# Changing a minibinder against a DinB-like protein

The target was a bacterial DinB-like domain-containing protein, possibly a single domain of it. Its binding site was a mostly helical surface where hydrophobic side chains lay among charged ones.

Target sequence: MTFEPDGKDWTWVTRQRCPACGFDPATVRREDVADRIAASITGWNTVLARADVRVRPDDHTWSALEYACHVRDVGSVMTERLDEMLRTQPVCFDDWDQDAAAVEADYGSQSPDAVSSQLTAAVAGFAEMYRLVREDDWSREGLRGDGTVFTVETFAMYVLHELEHHRTDVGLPARE

Starting minibinder, 80 residues: PPPSPSEEQLEEALREYLRIREEWREYEERVERKGKNGKFTDDSDEEEELSDEEDDEYRRRMRELIIFVNRYMQAAFNQQ

Co-folded model of the target and the binder:
């Protein structure tokens, strides 16, 4: 039996290899998390300089610019969530509707140069937040509105998958 | 609602973050060297190591700066 990676709930990647991009939670080591997050943005500046950066490949697939805006916003939202887990126990995350966010912010109209800087800053901040995680912090928990429970450790796996998987959506290798 | 921070406030926050991170890195290097050599183990007092309270304060300040920058960027994204 195989799981279908179709944009639905991806929390199973904290327990199983992703067949679509090859992400394997077993490869995520605590001491490497921050550096691996930081490395995930490599190549995005080149992607955002492409002439077809705003072009959707079809009606159902985001442009590279839209994916970049999404990755930037993942970085920003997940930084807030990690901070909450580090400050407060227990914490329930506020809902975040990724599809609504993309429409409301009009991702396709944004400046590629601005998005490149914003994506870099957002993901770098997320990486820096993980550098502050102590050994006794990794088991701290956060709840998502659907009842999913993350620890700081499984949250790292979940978000690393987001960051690395979306590289393949724009033609970058999943990992550098 | 609090006013959006200025670009000058952002630049100051980023400078402060980098300064504090560099001081922490230098502290960690000093502690690592002394632990390796062993000659400062008995002299590991408050001058050589941060207390639990100082470590907590460092991490709290760094988290606050990261969150400040993050919220500034979010506000800028929404102004487009």
């Amino acid at each position: 039996m195989t799981f279908e990676p179709d944009g639905k709930d991806w929390t199973w990647v904290t327990r199983q290899r992703c067949p679509a991009c090859g992400f394997d939670p077993a490869t995520v080591r605590r001491e490497d998390v921050a550096d691996r997050i930081a490395a995930s943005i490599t190549g995005w500046n080149t992607v955002l300089a492409r002439a077809d950066v705003r072009v959707r490949p079809d009606d159902h697939t985001w442009s590279a610019l839209e994916y970049a805006c999404h990755v930037r916003d993942v970085g920003s939202v997940m930084t807030e969530r990690l901070d909450e887990m580090l400050r407060t126990q227990p914490v329930c995350f506020d809902d975040w509707d990724q599809d609504a966010a993309a429409v409301e912010a009009d991702y396709g109209s944004q400046s590629p140069d601005a998005v490149s800087s914003q994506l870099t800053a957002a993901v770098a901040g997320f990486a820096e937040m993980y550098r502050l995680v102590r050994e006794d912090d990794w088991s701290r928990e956060g709840l998502r509105g659907d009842g999913t429970v993350f620890t700081v450790e499984t949250f790292a796996m979940y978000v690393l998958h987001e960051l690395e998987h979306h590289r393949t959506d724009v033609g970058l290798p999943a990992r550098e | 609602p609090p006013p959006s921070p200025s670009e000058e406030q952002l630049e100051e926050a980023l400078r402060e973050y980098l300064r504090i991170r560099e001081e922490w890195r230098e502290y960690e290097e000093r502690v690592e060297r002394k632990g390796k050599n062993g000659k400062f183990t008995d002299d590991s007092d408050e001058e050589e190591e941060l207390s639990d309270e100082e470590d907590d304060e460092y991490r709290r300040r760094m988290r606050e700066l990261i969150i400040f920058v993050n919220r500034y960027m979010q506000a800028a994204f929404n102004q487009q």

The binder's third helix lay across target L86, M129 and L132, acidic E80 and D83, and polar S76 and T79, reaching R134 in a target loop. Its first helix met target E128. Every structure and binding effect described here was computed, not measured. Each mutant was compared with the parent sequence, meaning the best design up to that point.

## 1. D56N + F77L + Q80D

For this binder, D56N + F77L + Q80D was predicted to be binding-neutral, and was not kept. N56 replaced a salt bridge to target R134 with a hydrogen bond. The smaller L77, late in helix 3, retained target R72 but lost Q118. Terminal Q80 had little contact to lose.

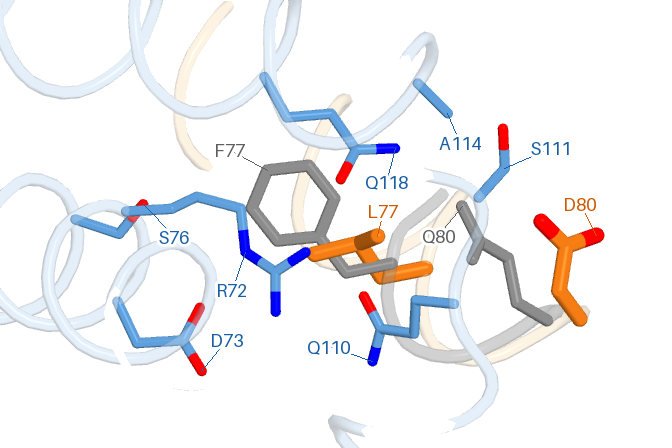
F77L and Q80D near target R72 and Q118, with old side chains gray, new ones orange and target residues blue. In every panel, a dashed line is a polar contact in that particular model; the text follows the consensus of the predictions, so the two can differ.

## 2. D55L + I67L + R71K + Q80M

Predicted binding with D55L + I67L + R71K + Q80M worsened. L55 and K71 lost their salt bridges to target R134 and E80, respectively, and L67 lost target T79 and E80. Lysine preserved arginine's charge but perhaps lacked its reach.

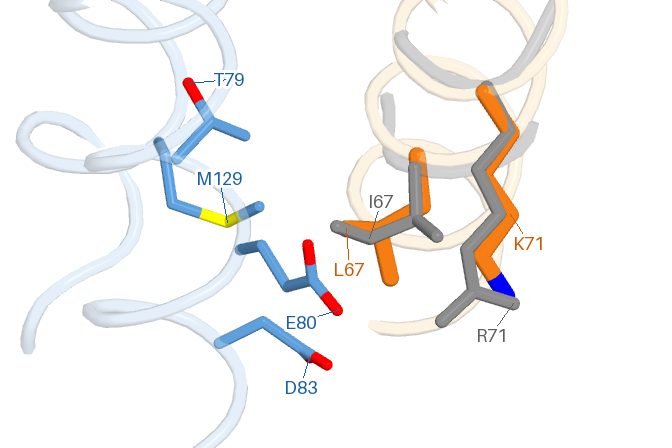
I67L and R71K with target T79, E80, D83 and M129.

## 3. Q9K + S44D + F77W

Q9K + S44D + F77W was tried; modelled binding held steady, and the parent sequence stayed. Positions 9 and 44, in helices 1 and 2, made no lasting target contact. W77 lay against target R72 and Q118, as phenylalanine had.

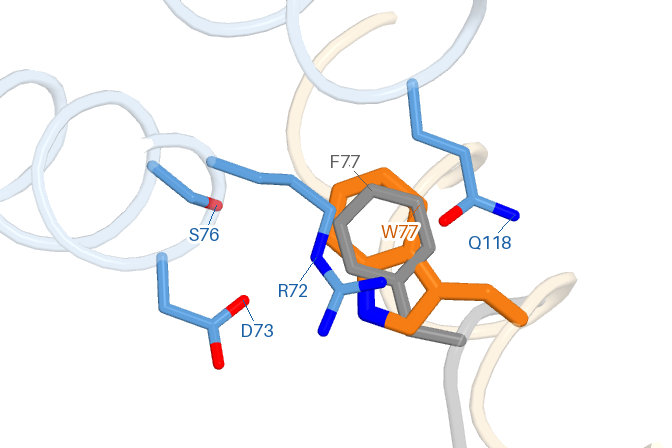
F77W with target R72, D73, S76 and Q118.

## 4. D56A + R63Y + N70S + R71K

D56A + R63Y + N70S + R71K was predicted to hinder binding severely. In the parent sequence, D56, R63 and R71 paired with target R134, D83 and E80, while N70 hydrogen-bonded to target S76. The mutant could not be placed reliably, leaving its contacts unknown.

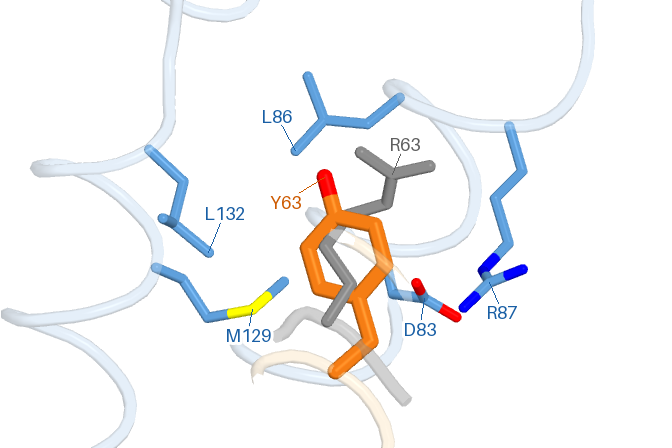
R63Y with target D83, L86, M129 and L132.

## 5. Y17K + D55I + I67L

Computed binding with Y17K + D55I + I67L held, and the changes were not retained. K17 only grazed target E128, I55 traded a salt bridge for packing against target R134, and L67 lost target T79. Binder R59 gained a salt bridge to target D137, possibly compensating.

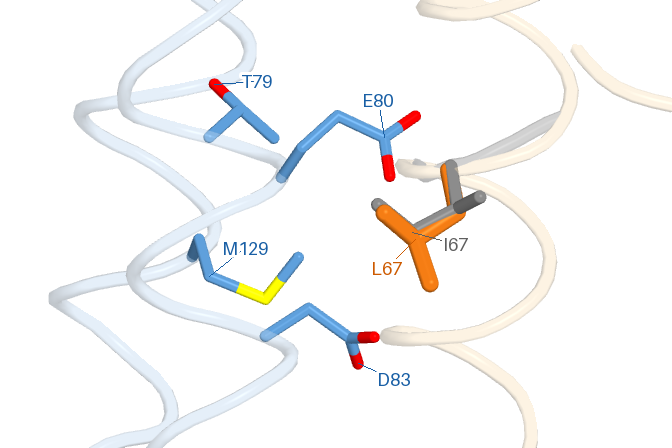
I67L with target T79, E80, D83 and M129.

## 6. R59P + R63E + F77L

With R59P + R63E + F77L, modelled binding dropped sharply, and no dependable binding geometry emerged. Proline may have disrupted helix 3, while E63 put a negative charge where arginine had paired with target D83. F77L, tolerated in mutant 1, seemed less suspect.

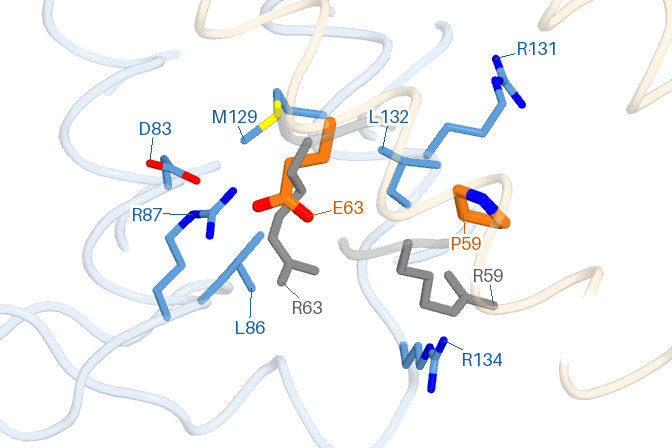
R63E and R59P with target D83, L132 and R134.

## 7. R21Y + R59N + I66P + R71F

For this binder, R21Y + R59N + I66P + R71F greatly hindered predicted binding, leaving its placement uncertain. The arginines paired with target E128 and E80 were gone. Proline, which lacks a backbone amide hydrogen, may also have distorted the helix where I66 had covered target G125, E128 and M129.

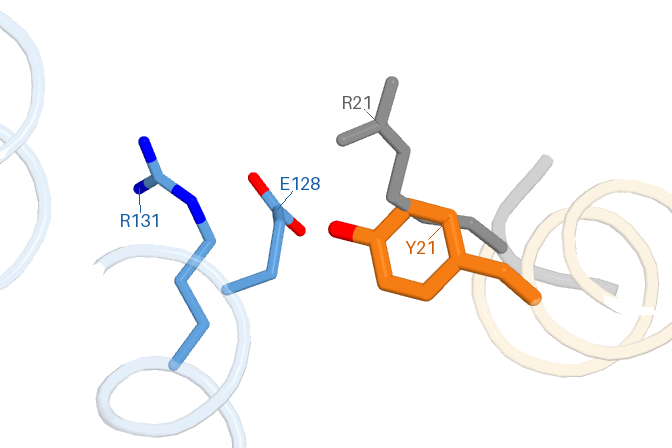
R21Y, laid onto the parent's pose, with target E128 and R131.

## 8. R59M + R63N + N70T + Q80F

Predicted binding with R59M + R63N + N70T + Q80F worsened greatly, and the complex was too uncertain to interpret. Asparagine was plausibly too short to reproduce R63's packing across target L86, M129 and L132, and branched threonine may have fitted poorly against target S76.

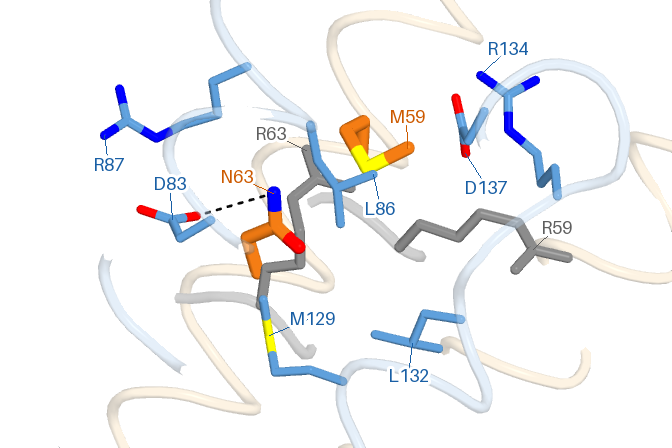
R63N and R59M with target D83, L86, M129, L132 and R134.

## 9. R59K + R63H + R71T + F77W

R59K + R63H + R71T + F77W was tried; computed binding fell steeply. K59 left the backbone of target L132 for a salt bridge with D137. H63 hydrogen-bonded to target D83 but lost L132, and T71 lost target E80. These losses apparently outweighed W77's added contact with target A122.

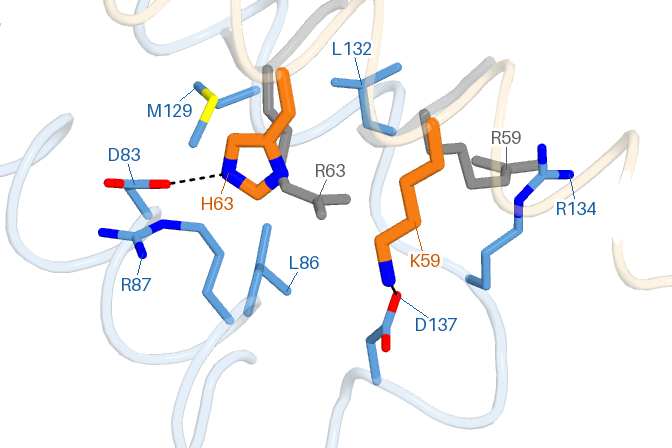
R63H and R59K with target D83, L132, R134 and D137.

## 10. R21Q + D55R + D56W + I67L

R21Q + D55R + D56W + I67L was predicted to hinder binding. Neither R55 nor W56 engaged target R134, suggesting a cost to removing both aspartates. Q21 held target E128 by a hydrogen bond instead of a salt bridge, and L67 lost target T79 and M129.

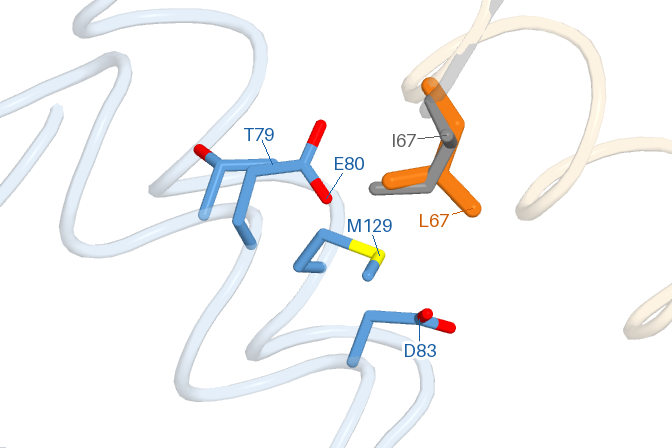
I67L beside target T79, E80, D83 and M129.

## 11. Y17N + R63Y + Q80T

Modelled binding with Y17N + R63Y + Q80T worsened. N17 lost target E128, Y63 kept arginine's hydrophobic partners and hydrogen-bonded to target D83, and T80 reached target A105. The binder shifted, separating its D55 from target R134 and its I67 from target T79 and E80.

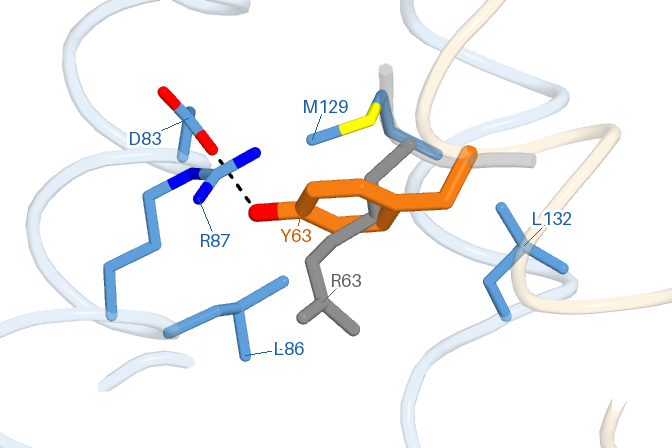
R63Y beside target D83, L86, M129 and L132.

## 12. D56N + R59E + I67L + N70Y

With D56N + R59E + I67L + N70Y, predicted binding dropped sharply, without a trustworthy pose. D56N and I67L had appeared in neutral mutants, so suspicion fell on the charge reversal at 59 or the bulky ring at 70, where asparagine had nestled against target S76 and T79.

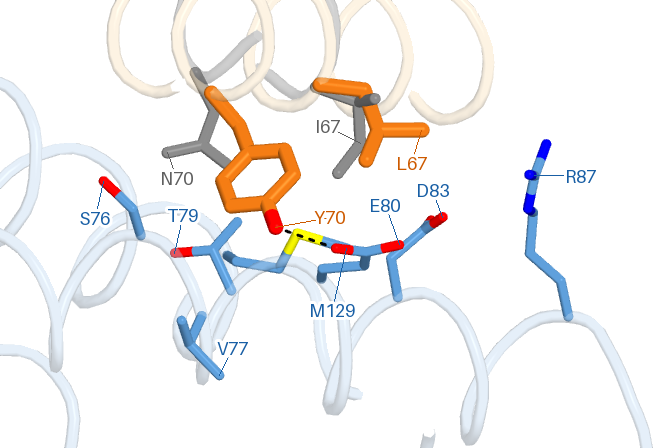
N70Y and I67L with target S76, T79, E80 and D83.

## 13. Y58F + I66W + N70H + F77E

For this binder, Y58F + I66W + N70H + F77E severely hindered computed binding. Y58 had only brushed target L132, whereas I66 and N70 sat centrally in the interface. Larger rings there may have crowded the target, though no reliable complex was available to confirm it.

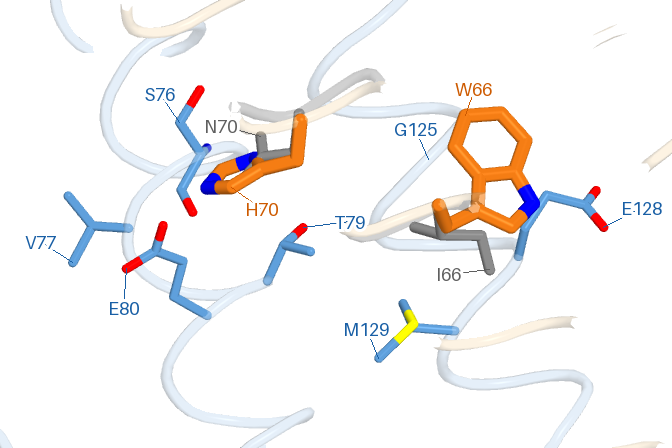
I66W and N70H with target S76, T79, G125 and M129.

## 14. Y17F + I66L + F77R

Predicted binding with Y17F + I66L + F77R improved, and this became the parent sequence. R77 preserved packing against target R72 and Q118 while adding a salt bridge to target D73 and a hydrogen bond to S76. That plausibly outweighed the nearby positive charge of target R72, although no change was tested alone.

F17 still touched target E128, without tyrosine's hydrogen bond, and L66 kept target E128 and M129 but lost G125. Elsewhere, binder W24 gained contact with target L132, while binder D55 and R63 lost their salt bridges.

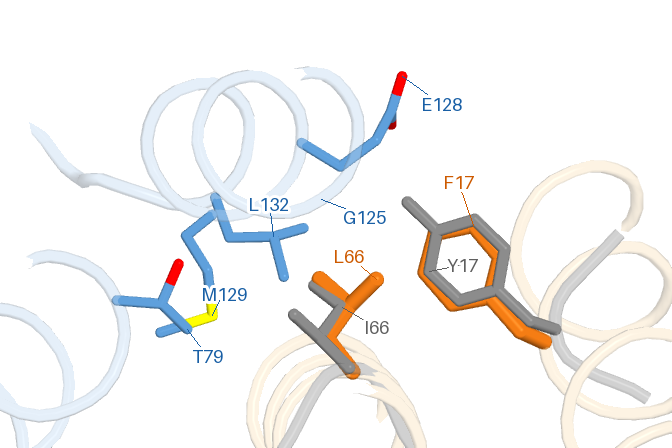
I66L and Y17F with target G125, E128, M129 and L132.

## 15. D52F + R63W + R77Y

D52F + R63W + R77Y was tried; modelled binding fell steeply. Y77 kept the hydrogen bond to target S76 but lost the salt bridge to D73. W63 added contacts with target D83 and R87, and position 52 remained unengaged. Losing the arginines' charge may have mattered, but the contacts did not fully explain so large a drop.

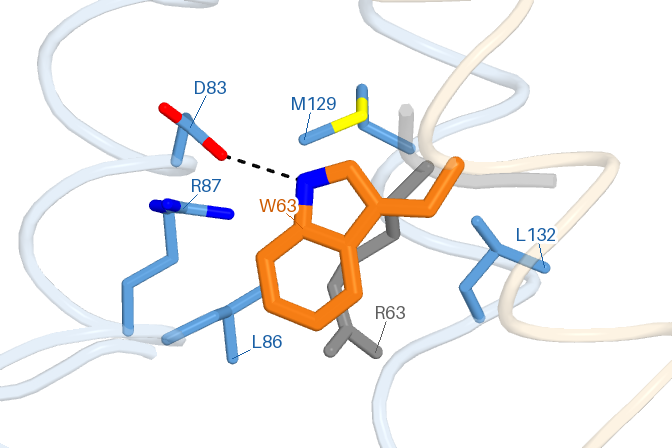
R63W with target D83, L86, R87, M129 and L132.

## 16. E28R + E49V + D56I + Q74M

E28R + E49V + D56I + Q74M was predicted to help binding and became the parent sequence. Flexible, nonpolar M74 extended glutamine's packing from target S76 to E80 as well. I56 rested against target R134, while binder D52 and D55 took over the charge pairing. Either rearrangement could have contributed. R28 and V49 made no persistent target contact, though they made the binder less negative, which might suit an acidic target.

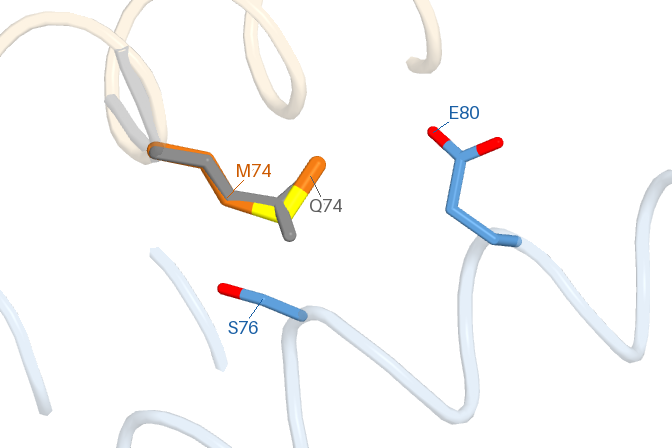
Q74M with target S76 and E80.

## 17. E11A + D42S + E46L

Computed binding with E11A + D42S + E46L worsened. These positions, in helix 1, a loop and helix 2, lay outside the interface before and after. Binder W24 lost its contact with target L132, but the link to these changes was unclear.

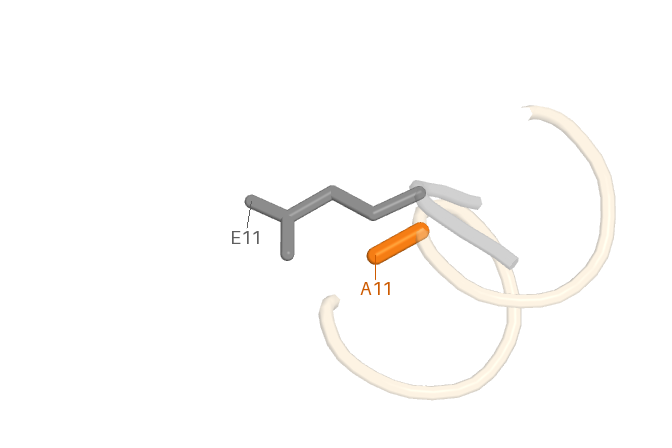
E11A, with no target residue near enough to draw.

## What the predictions favored

The best design was mutant 16, carrying Y17F + E28R + E49V + D56I + I66L + Q74M + F77R. Its predicted binding was far better than the starting design's, and its interface was modelled with confidence.

Final sequence: PPPSPSEEQLEEALREFLRIREEWREYRERVERKGKNGKFTDDSDEEEVLSDEEDIEYRRRMRELLIFVNRYMMAARNQQ

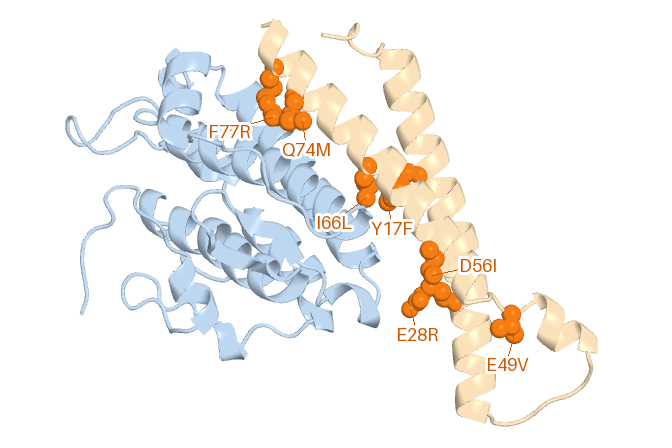
The final complex, with the target pale blue, the binder pale orange and side chains differing from the start as orange spheres.

The predictions favored an interface carried by helix 3, with hydrophobic M62, L66 and I67 covering target L132 and M129, and methionines at 73 and 74 against target A121, S76 and E80. Helix 1 added R21 opposite target E128 and aromatic W24 against target L132.

Around that core, they favored a compact amide at 70 to hydrogen-bond with target S76, and long arginines: R59 at the backbone of target L132 and V133, R63 across the hydrophobic patch, R71 opposite target E80 and R77 opposite target D73. Target R134 was best accommodated by acidic binder residues at 52 and 55 beside nonpolar I56.

Every mutant that replaced binder R59, R63, N70 or R71 fared worse, although each carried other changes too. With that caveat, the predictions favored keeping those residues and avoiding proline in helix 3, bulky rings at 66 or 70, and the loss of all acidic partners for target R134.